# A helical minibinder against a bacterial phosphohydrolase

The starting design was a 68-residue minibinder that laid its first helix across a bacterial phosphohydrolase, supported by its second.

Target: MVSLNNTSGIINTFMGLEFNLFRPTPDMIDIRDIARGLAFKGRWAGQTPQYFSIAQHSVLVADLITNGQPGNIKLALAGLLHDAAESYLGDMITPLKKALPQFSVIEENILKAVFDNFKLPMHLMREVKPYDRKSLEMEFGAFYGTESLFPQLNPEDAYEFFLETFDTLWNGAF

Starting design: MSEEERAEERSEAEFYANYFARLIGLLSRRALRHINSGRDSPAIDRYYIALIARAVRLYLYFRRELRR

The predicted pose of the binder on its target:
């Protein structure tokens, strides 16, 4: 939560940490804050026919990577965490990001702090992109096609699914 | 159908089978958590029954595809 007069950009997270939006550091990162923020935010600015969280999207990307590149556990972790900055910033639509380039800088700095905390190089983001695109196609078919293959999880179940996925990948990587 | 297309179909079926197996496990543990804590209700029960049943049917479908 950010106070109305807070020019420092410090917010309080779900786990009770102080998080600096403008100068994030790895020690401010807790996976439970990421999971909570992503699970309680809908994809597509919430405009889908049924709720589908960013957390469930993140698990889908991680699972696609696990299937497509078995044993590349760090890439699967990067896929799970590729939208982690949205846990703190919310989901901003692309046209608005393009109109506000400083938002993209803030977003990238937060993601770098997340990746540094989990010992992931930022260059993995380029390799995540094809799987993120695949997930987008599969989600679109689920929401706007004739049949959905993905049960839409409520936020609490998505939170747990994200954490279980993280625990599995983290223990396999480290 | 080419070898590349068959390999892609098996990879996709493997993805779905693994995904739904994980989802069945999650949903079952979540349902039991509600029951064991006394927080279940007819509405919550129907929610988990429907999702678990759907995940099981999809799991079995893709598992059979892997054996072809």
């Amino acid at each position: 939560m950010v106070s109305l007069n807070n020019t420092s950009g410090i917010i309080n997270t779900f786990m009770g940490l102080e998080f600096n939006l403008f100068r994030p550091t790895p020690d401010m990162i807790d996976i439970r804050d990421i999971a909570r923020g992503l699970a309680f935010k809908g994809r597509w600015a919430g405009q889908t026919p049924q709720y589908f969280s960013i957390a469930q999207h993140s698990v889908l990307v991680a699972d696609l990577i696990t299937n497509g590149q078995p044993g590349n556990i760090k890439l699967a972790l990067a896929g799970l965490l590729h939208d982690a900055a949205e846990s703190y910033l919310g989901d901003m639509i692309t046209p608005l990001k393009k109109a506000l380039p400083q938002f993209s800088v803030i977003e990238e700095n937060i993601l770098k702090a997340v990746f540094d905390n989990f010992k992931l190089p930022m260059h993995l983001m380029r390799e995540v992109k094809p799987y993120d695109r695949k997930s987008l196609e599969m989600e679109f078919g689920a929401f706007y096609g004739t049949e959905s293959l993905f049960p839409q999880l409520n936020p609490e179940d998505a939170y747990e699914f994200f954490l279980e996925t993280f625990d599995t990948l983290w223990n396999g990587a480290f | 159908m080419s070898e590349e297309e068959r390999a892609e179909e098996r990879s996709e079926a493997e993805f779905y089978a693994n995904y739904f197996a994980r989802l069945i496990g999650l949903l079952s543990r979540r349902a039991l958590r509600h029951i064991n804590s006394g927080r279940d209700s007819p509405a919550i029960d129907r929610y988990y029954i429907a999702l678990i049943a759907r995940a099981v049917r999809l799991y079995l479908y893709f598992r059979r595809e892997l054996r072809r």

Binder F15, Y16, Y19 and L23 covered a hydrophobic patch including target L60, M138, F150 and F161, while binder R22, R29, R30 and R33 paired with acidic side chains. All structures were computer models, and binding effects were predicted from them, not measured.

## Round 1: E8Q, E14Q, R30H

Binder E8 and E14 grazed the target, while R30 formed a salt bridge with target D157. Versus the starting design, the first reference, the variant was probably the weaker binder. H30 offered D157 a hydrogen bond instead, likely a poor substitute for charge pairing.

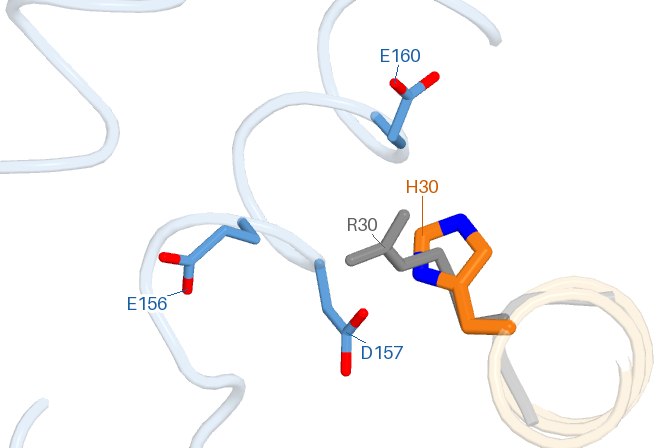
R30H near target D157 and E160, with the old side chain gray, the new orange and target residues blue. Each close-up shows one of several predicted models, with close polar atoms joined by dashes; the text follows the consensus of the predictions, so the two can differ.

## Round 2: E12R, L23A, L27I

Binder E12 paired with target K134, L23 nestled against target P151, L153 and F161, and L27 made glancing contact. Following these changes, binding was predicted to be far worse. No reliable pose emerged; charge repulsion and lost hydrophobic bulk were plausible causes.

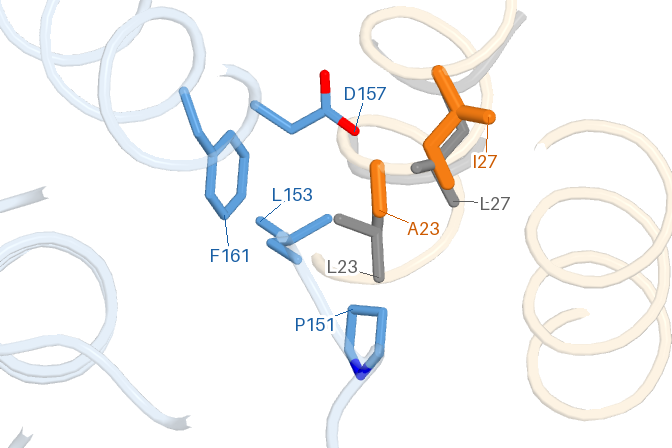
L23A and L27I near target P151, L153 and F161.

## Round 3: L26F, D45E

Binder L26 lay against target E160 and F161; D45 had no lasting contact. The variant outperformed the reference in predicted binding and replaced it. F26 also reached target D157 while E45 stayed free, suggesting that the broader ring covered this surface better.

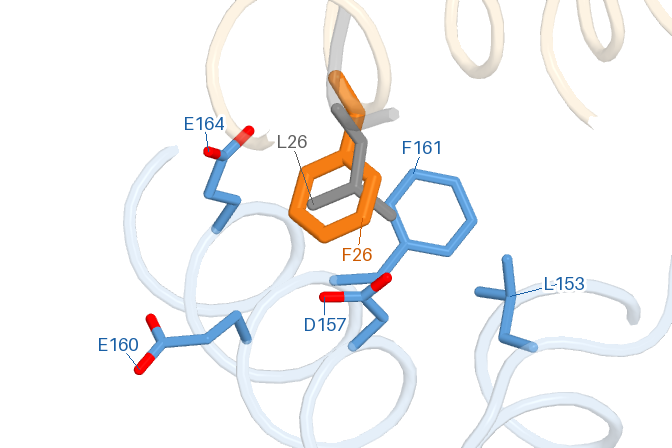
L26F near target D157, E160 and F161.

## Round 4: L51Y, R54K, F62W

Binder L51 and F62 brushed the target loop around P151, and R54 hydrogen-bonded to the backbone of target S148. With these changes, predicted affinity slipped. Y51 leaned on the loop, but W62 lost touch and K54 dropped the backbone bond, which may have outweighed the added packing.

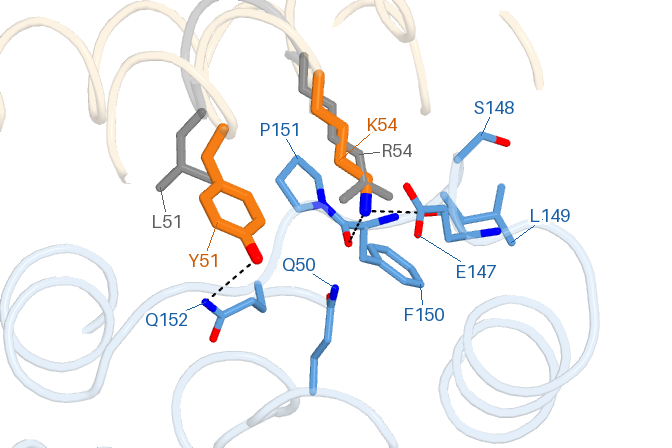
R54K and L51Y near target S148, P151 and Q152.

## Round 5: E14K, R30Y, L58A

Binder E14 grazed target N67, R30 paired with target D157, and L58 covered target L149 and P151. Computed affinity worsened. Y30 hydrogen-bonded to target E160, but the salt bridge vanished and A58 scarcely reached the loop; either loss could have mattered.

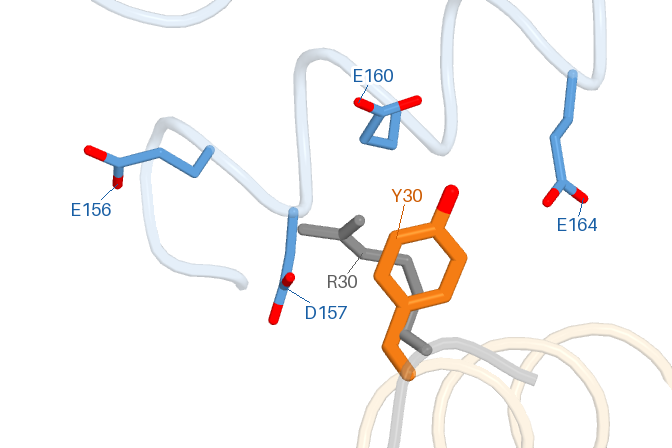
R30Y near target D157 and E160.

## Round 6: E14R, Y16H, H34K

Binder E14 skimmed target N67, Y16 rested on target M138, L149 and F150, and H34 had no regular partner. The variant was predicted to bind better and became the reference. R14 hydrogen-bonded to N67, H16 kept tyrosine's partners, and K34 edged toward target E156. The new bond and extra positive charge near an acidic surface may both have helped.

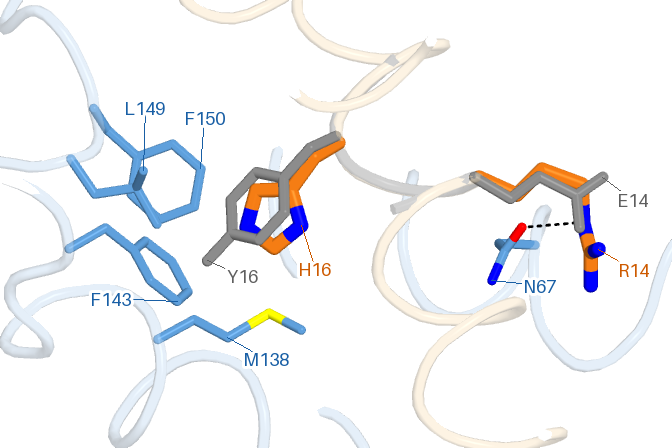
Y16H and E14R near target N67, M138 and F150.

## Round 7: E8Y, F15W

Binder E8 now paired with target K134, and F15 sat among target D63, L64, N67, M138 and F150. Versus the reference, the variant was probably a much weaker binder. Y8 lost the salt bridge, and W15 shifted toward target G68 and Y131, perhaps too bulky for phenylalanine's place.

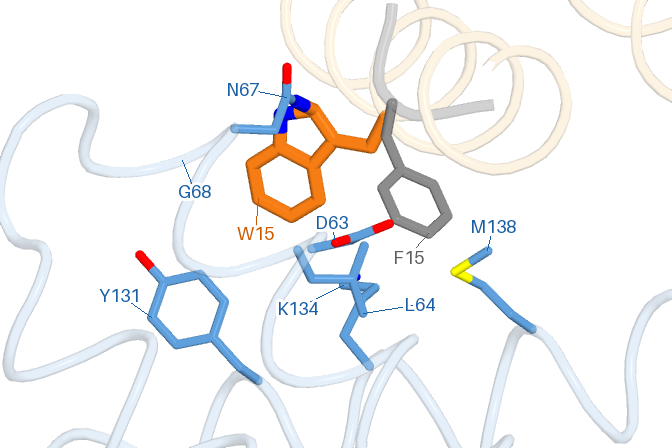
F15W near target L64, N67, Y131 and M138.

## Round 8: L23I, Y48A, Y61L

Binder L23 contacted target P151, L153 and F161, Y48 hydrogen-bonded to target D157, and Y61 was unengaged. Following these changes, the target was expected to be bound far worse. I23 retained its neighbors, but A48 lost D157 and binder S11 released target N67. Lost hydrogen bonds or isoleucine's different branching might have been responsible.

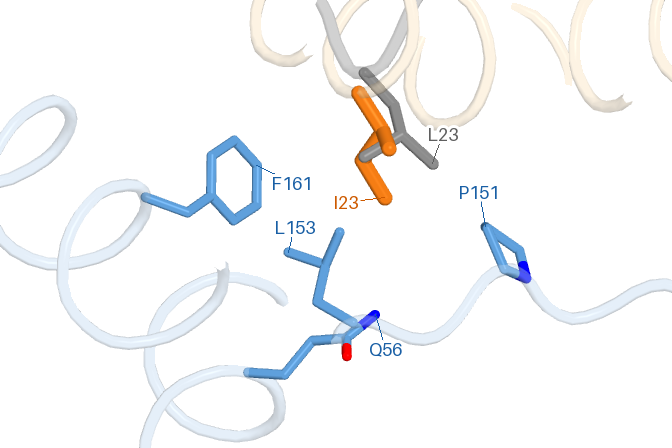
L23I near target P151, L153 and F161.

## Round 9: Y19N, F20T, R30S

Binder Y19 hydrogen-bonded to target Q56 amid L60, F150 and F161; binder F20 touched target F150 and P151, and R30 paired with target D157. The variant underperformed the reference in modelled binding. N19 and T20 largely withdrew, and S30 held D157 by a hydrogen bond. Losing Y19's ring and R30's charge seemed the likeliest explanation.

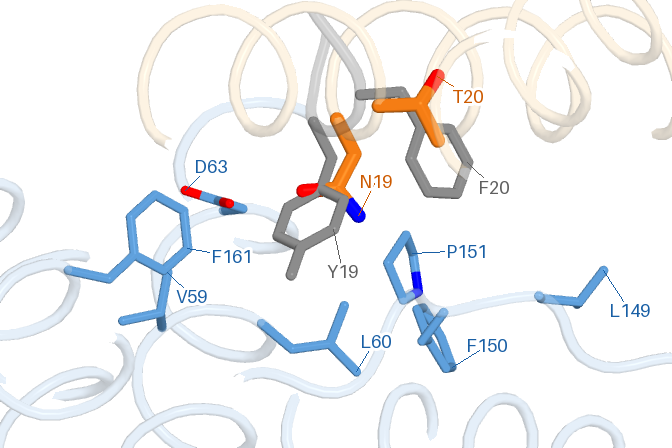
Y19N and F20T near target L60, F150 and F161.

## Round 10: S11D, F26L, Y47R

Binder S11 and Y47 hydrogen-bonded to target N67 and N154 respectively, while F26 spanned target D157, E160 and F161. Here predicted affinity fell. D11 kept its bonds and R47 paired with D157, but L26 no longer reached that residue. Removing the ring plausibly undid the gain of round 3.

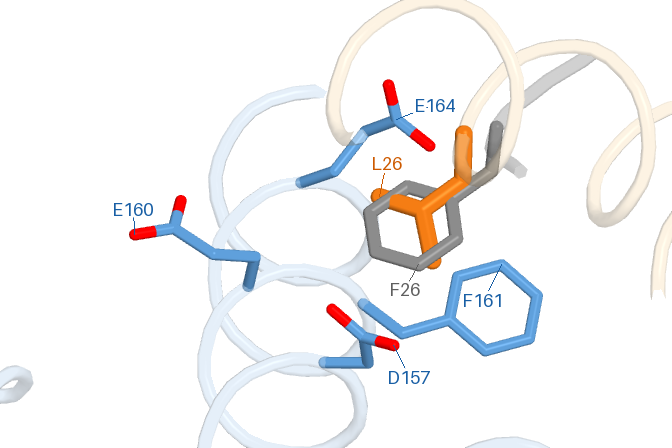
F26L near target D157, E160 and F161.

## Round 11: R22N, R29H, Y48N

Binder R22 and R29 formed salt bridges with target D63 and E164, and Y48 bonded to target D157. Computed affinity worsened sharply. The binder adopted a different pose without these interactions, suggesting that together they had held it in register.

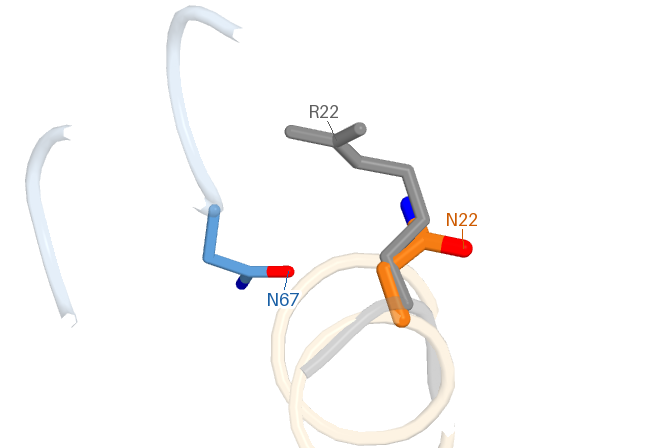
R22N near target N67, with the old binder laid onto the new pose.

## Round 12: E8R, R14G, R54N

Binder E8 paired with target K134, R14 bonded to target N67, and R54 engaged target E147, S148 and P151. The variant was predicted to bind far worse. R8 and G14 made no lasting contact, and N54 merely brushed P151. K134 probably repelled R8, and asparagine seemed too short to reach S148.

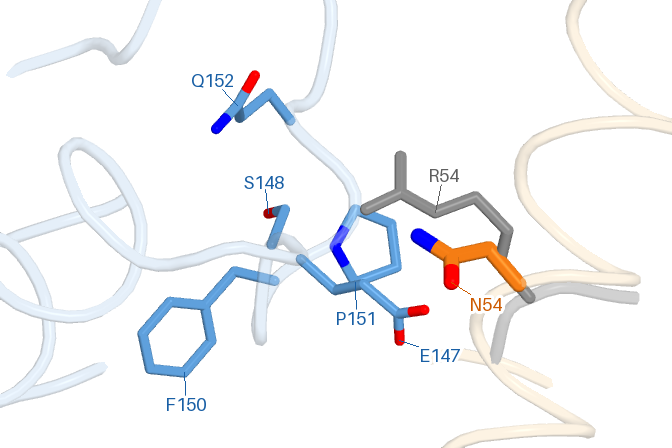
R54N near target E147, S148 and P151.

## Round 13: R14G, F26N, R30Y

Binder R14 bonded to target N67, while F26 and R30 both met target D157 and E160. Versus the reference, the variant was probably far weaker. Its placement was too uncertain for contacts to explain why, though losing both ring and charge could have contributed.

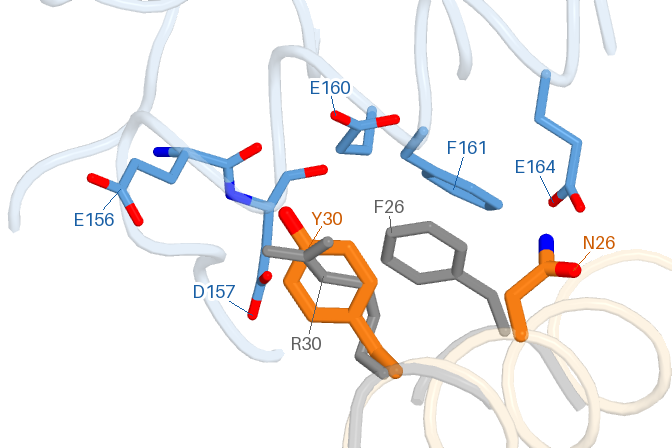
R30Y and F26N near target D157, E160 and F161, with the variant laid onto the earlier design's pose.

## Round 14: F20S, R54Q, L58I

Binder F20, R54 and L58 all touched target P151, with R54 also engaging target E147 and S148. Following these changes, binding was predicted to improve, making this the reference. Q54 kept the S148 backbone bond, I58 kept leucine's partners, and S20 left the interface. Binder Y19 and R22 settled against target D63, hinting at better seating, but the cause remained unclear.

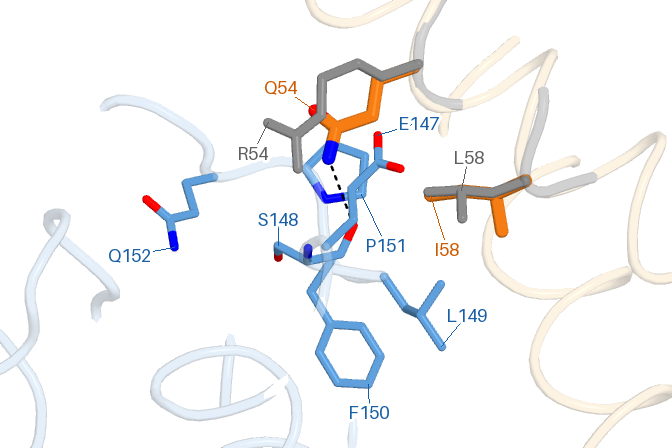
R54Q and L58I near target S148, L149 and P151.

## Round 15: E12D, F26M, F62L

Binder E12 met target K134 and M138, F26 covered target D157, E160 and F161, and F62 rested on target L149. The variant fell far short of the reference in predicted binding. D12 kept the salt bridge and M26 the ring's neighbors, while L62 lost contact. These modest differences did not explain so large a drop.

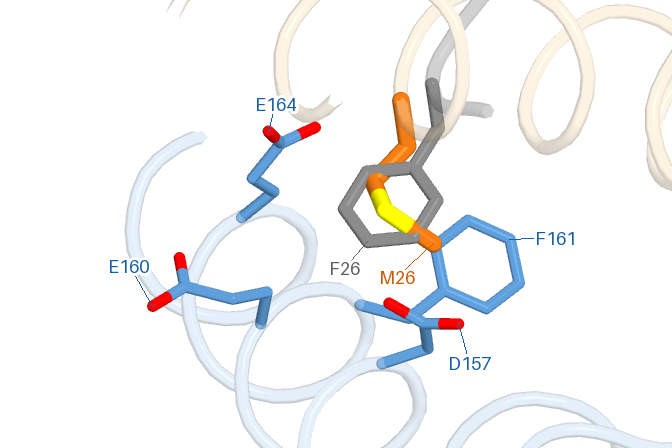
F26M near target D157, E160, F161 and E164.

## Round 16: L23F, F26K, Q54N

Binder L23 and F26 both adjoined target F161, and Q54 bonded to target S148. With these changes, predicted affinity plunged. No dependable pose was found; crowding at binder position 23, charge beside F161 or shorter reach at binder position 54 were all possible causes.

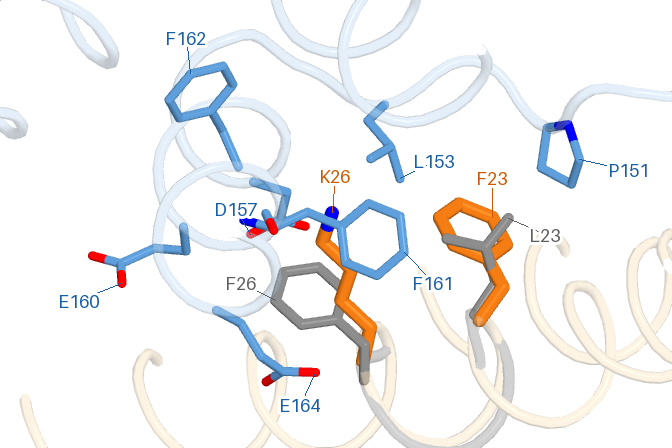
L23F and F26K near target L153, E160 and F161, with the variant laid onto the earlier design's pose.

## Round 17: R14S, L51G

Binder R14 hydrogen-bonded to target N67, and L51 leaned on target P151. Computed affinity was roughly maintained, and the reference stayed. S14 preserved the bond, and a new salt bridge from binder R57 to target E147 perhaps offset G51's fainter contact.

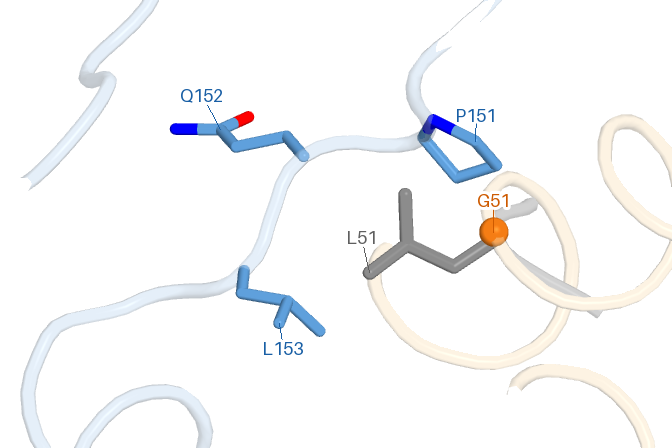
L51G near target P151, Q152 and L153.

## Round 18: R30M, A31N, Y47R

Binder R30 paired with target E156 and D157, A31 was unengaged, and Y47 bonded to target N154 and D157. The variant was predicted to bind about as well and was not carried forward. M30 lost the salt bridges, but binder R47 paired with D157 and R33 with target E160, possibly compensating.

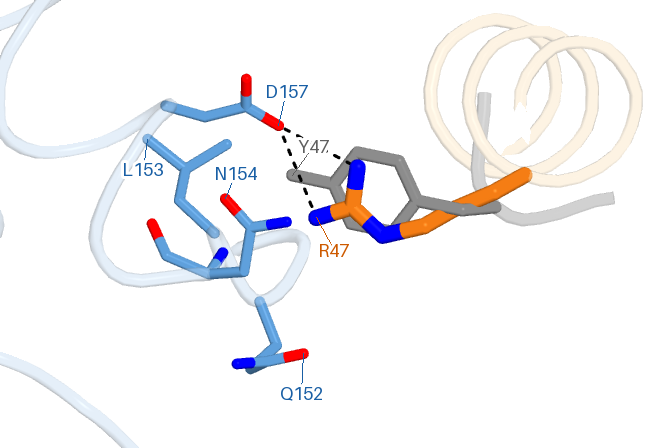
Y47R near target N154 and D157.

## Final design: E14R, Y16H, F20S, L26F, H34K, D45E, R54Q, L58I

The best design carried the changes of rounds 3, 6 and 14. It was predicted to bind far better than the start, with a confidently modelled interface.

Final design: MSEEERAEERSEARFHANYSARLIGFLSRRALRKINSGRDSPAIERYYIALIAQAVRIYLYFRRELRR

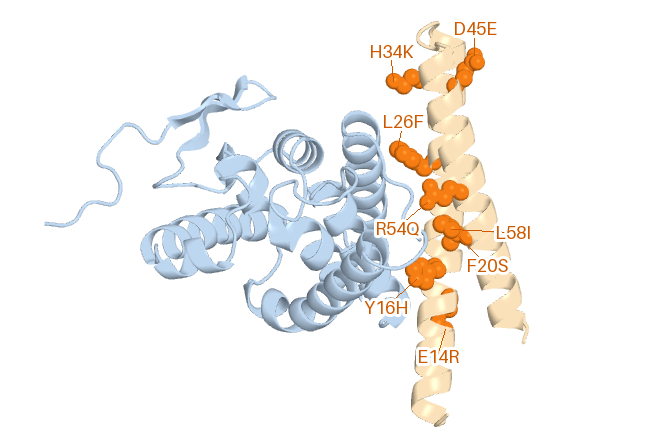
The final complex, with the target pale blue, the binder pale orange and side chains differing from the start as orange spheres.

## What the predictions favored

Changes always came in groups, so single-position preferences remained inferences. The predictions favored a hydrophobic center of binder F15, Y19, L23 and F26, covering target L60, L64, M138, F150, P151 and F161. Every variant that replaced one of these residues fared worse, even with similar side chains such as W15, I23 or M26.

Around that center they favored complementary charges: binder E8 and E12 facing target K134, R22 and R29 facing target D63 and E164, and an arginine for target D157, from binder position 30 or apparently 47. Hydrogen bonds ran from binder positions 11 and 14 to target N67, and from binder Y48 to target D157. The target's S148–P151 loop suited glutamine or arginine at binder position 54, long enough to bond to its backbone, with hydrophobic support at 58 and 62.

Binder positions 20 and 51 tolerated small residues. The predictions argued against reshaping the center, placing positive charge beside target K134, leaving target D157 without a salt bridge, or shortening binder R22, Y48 and Q54.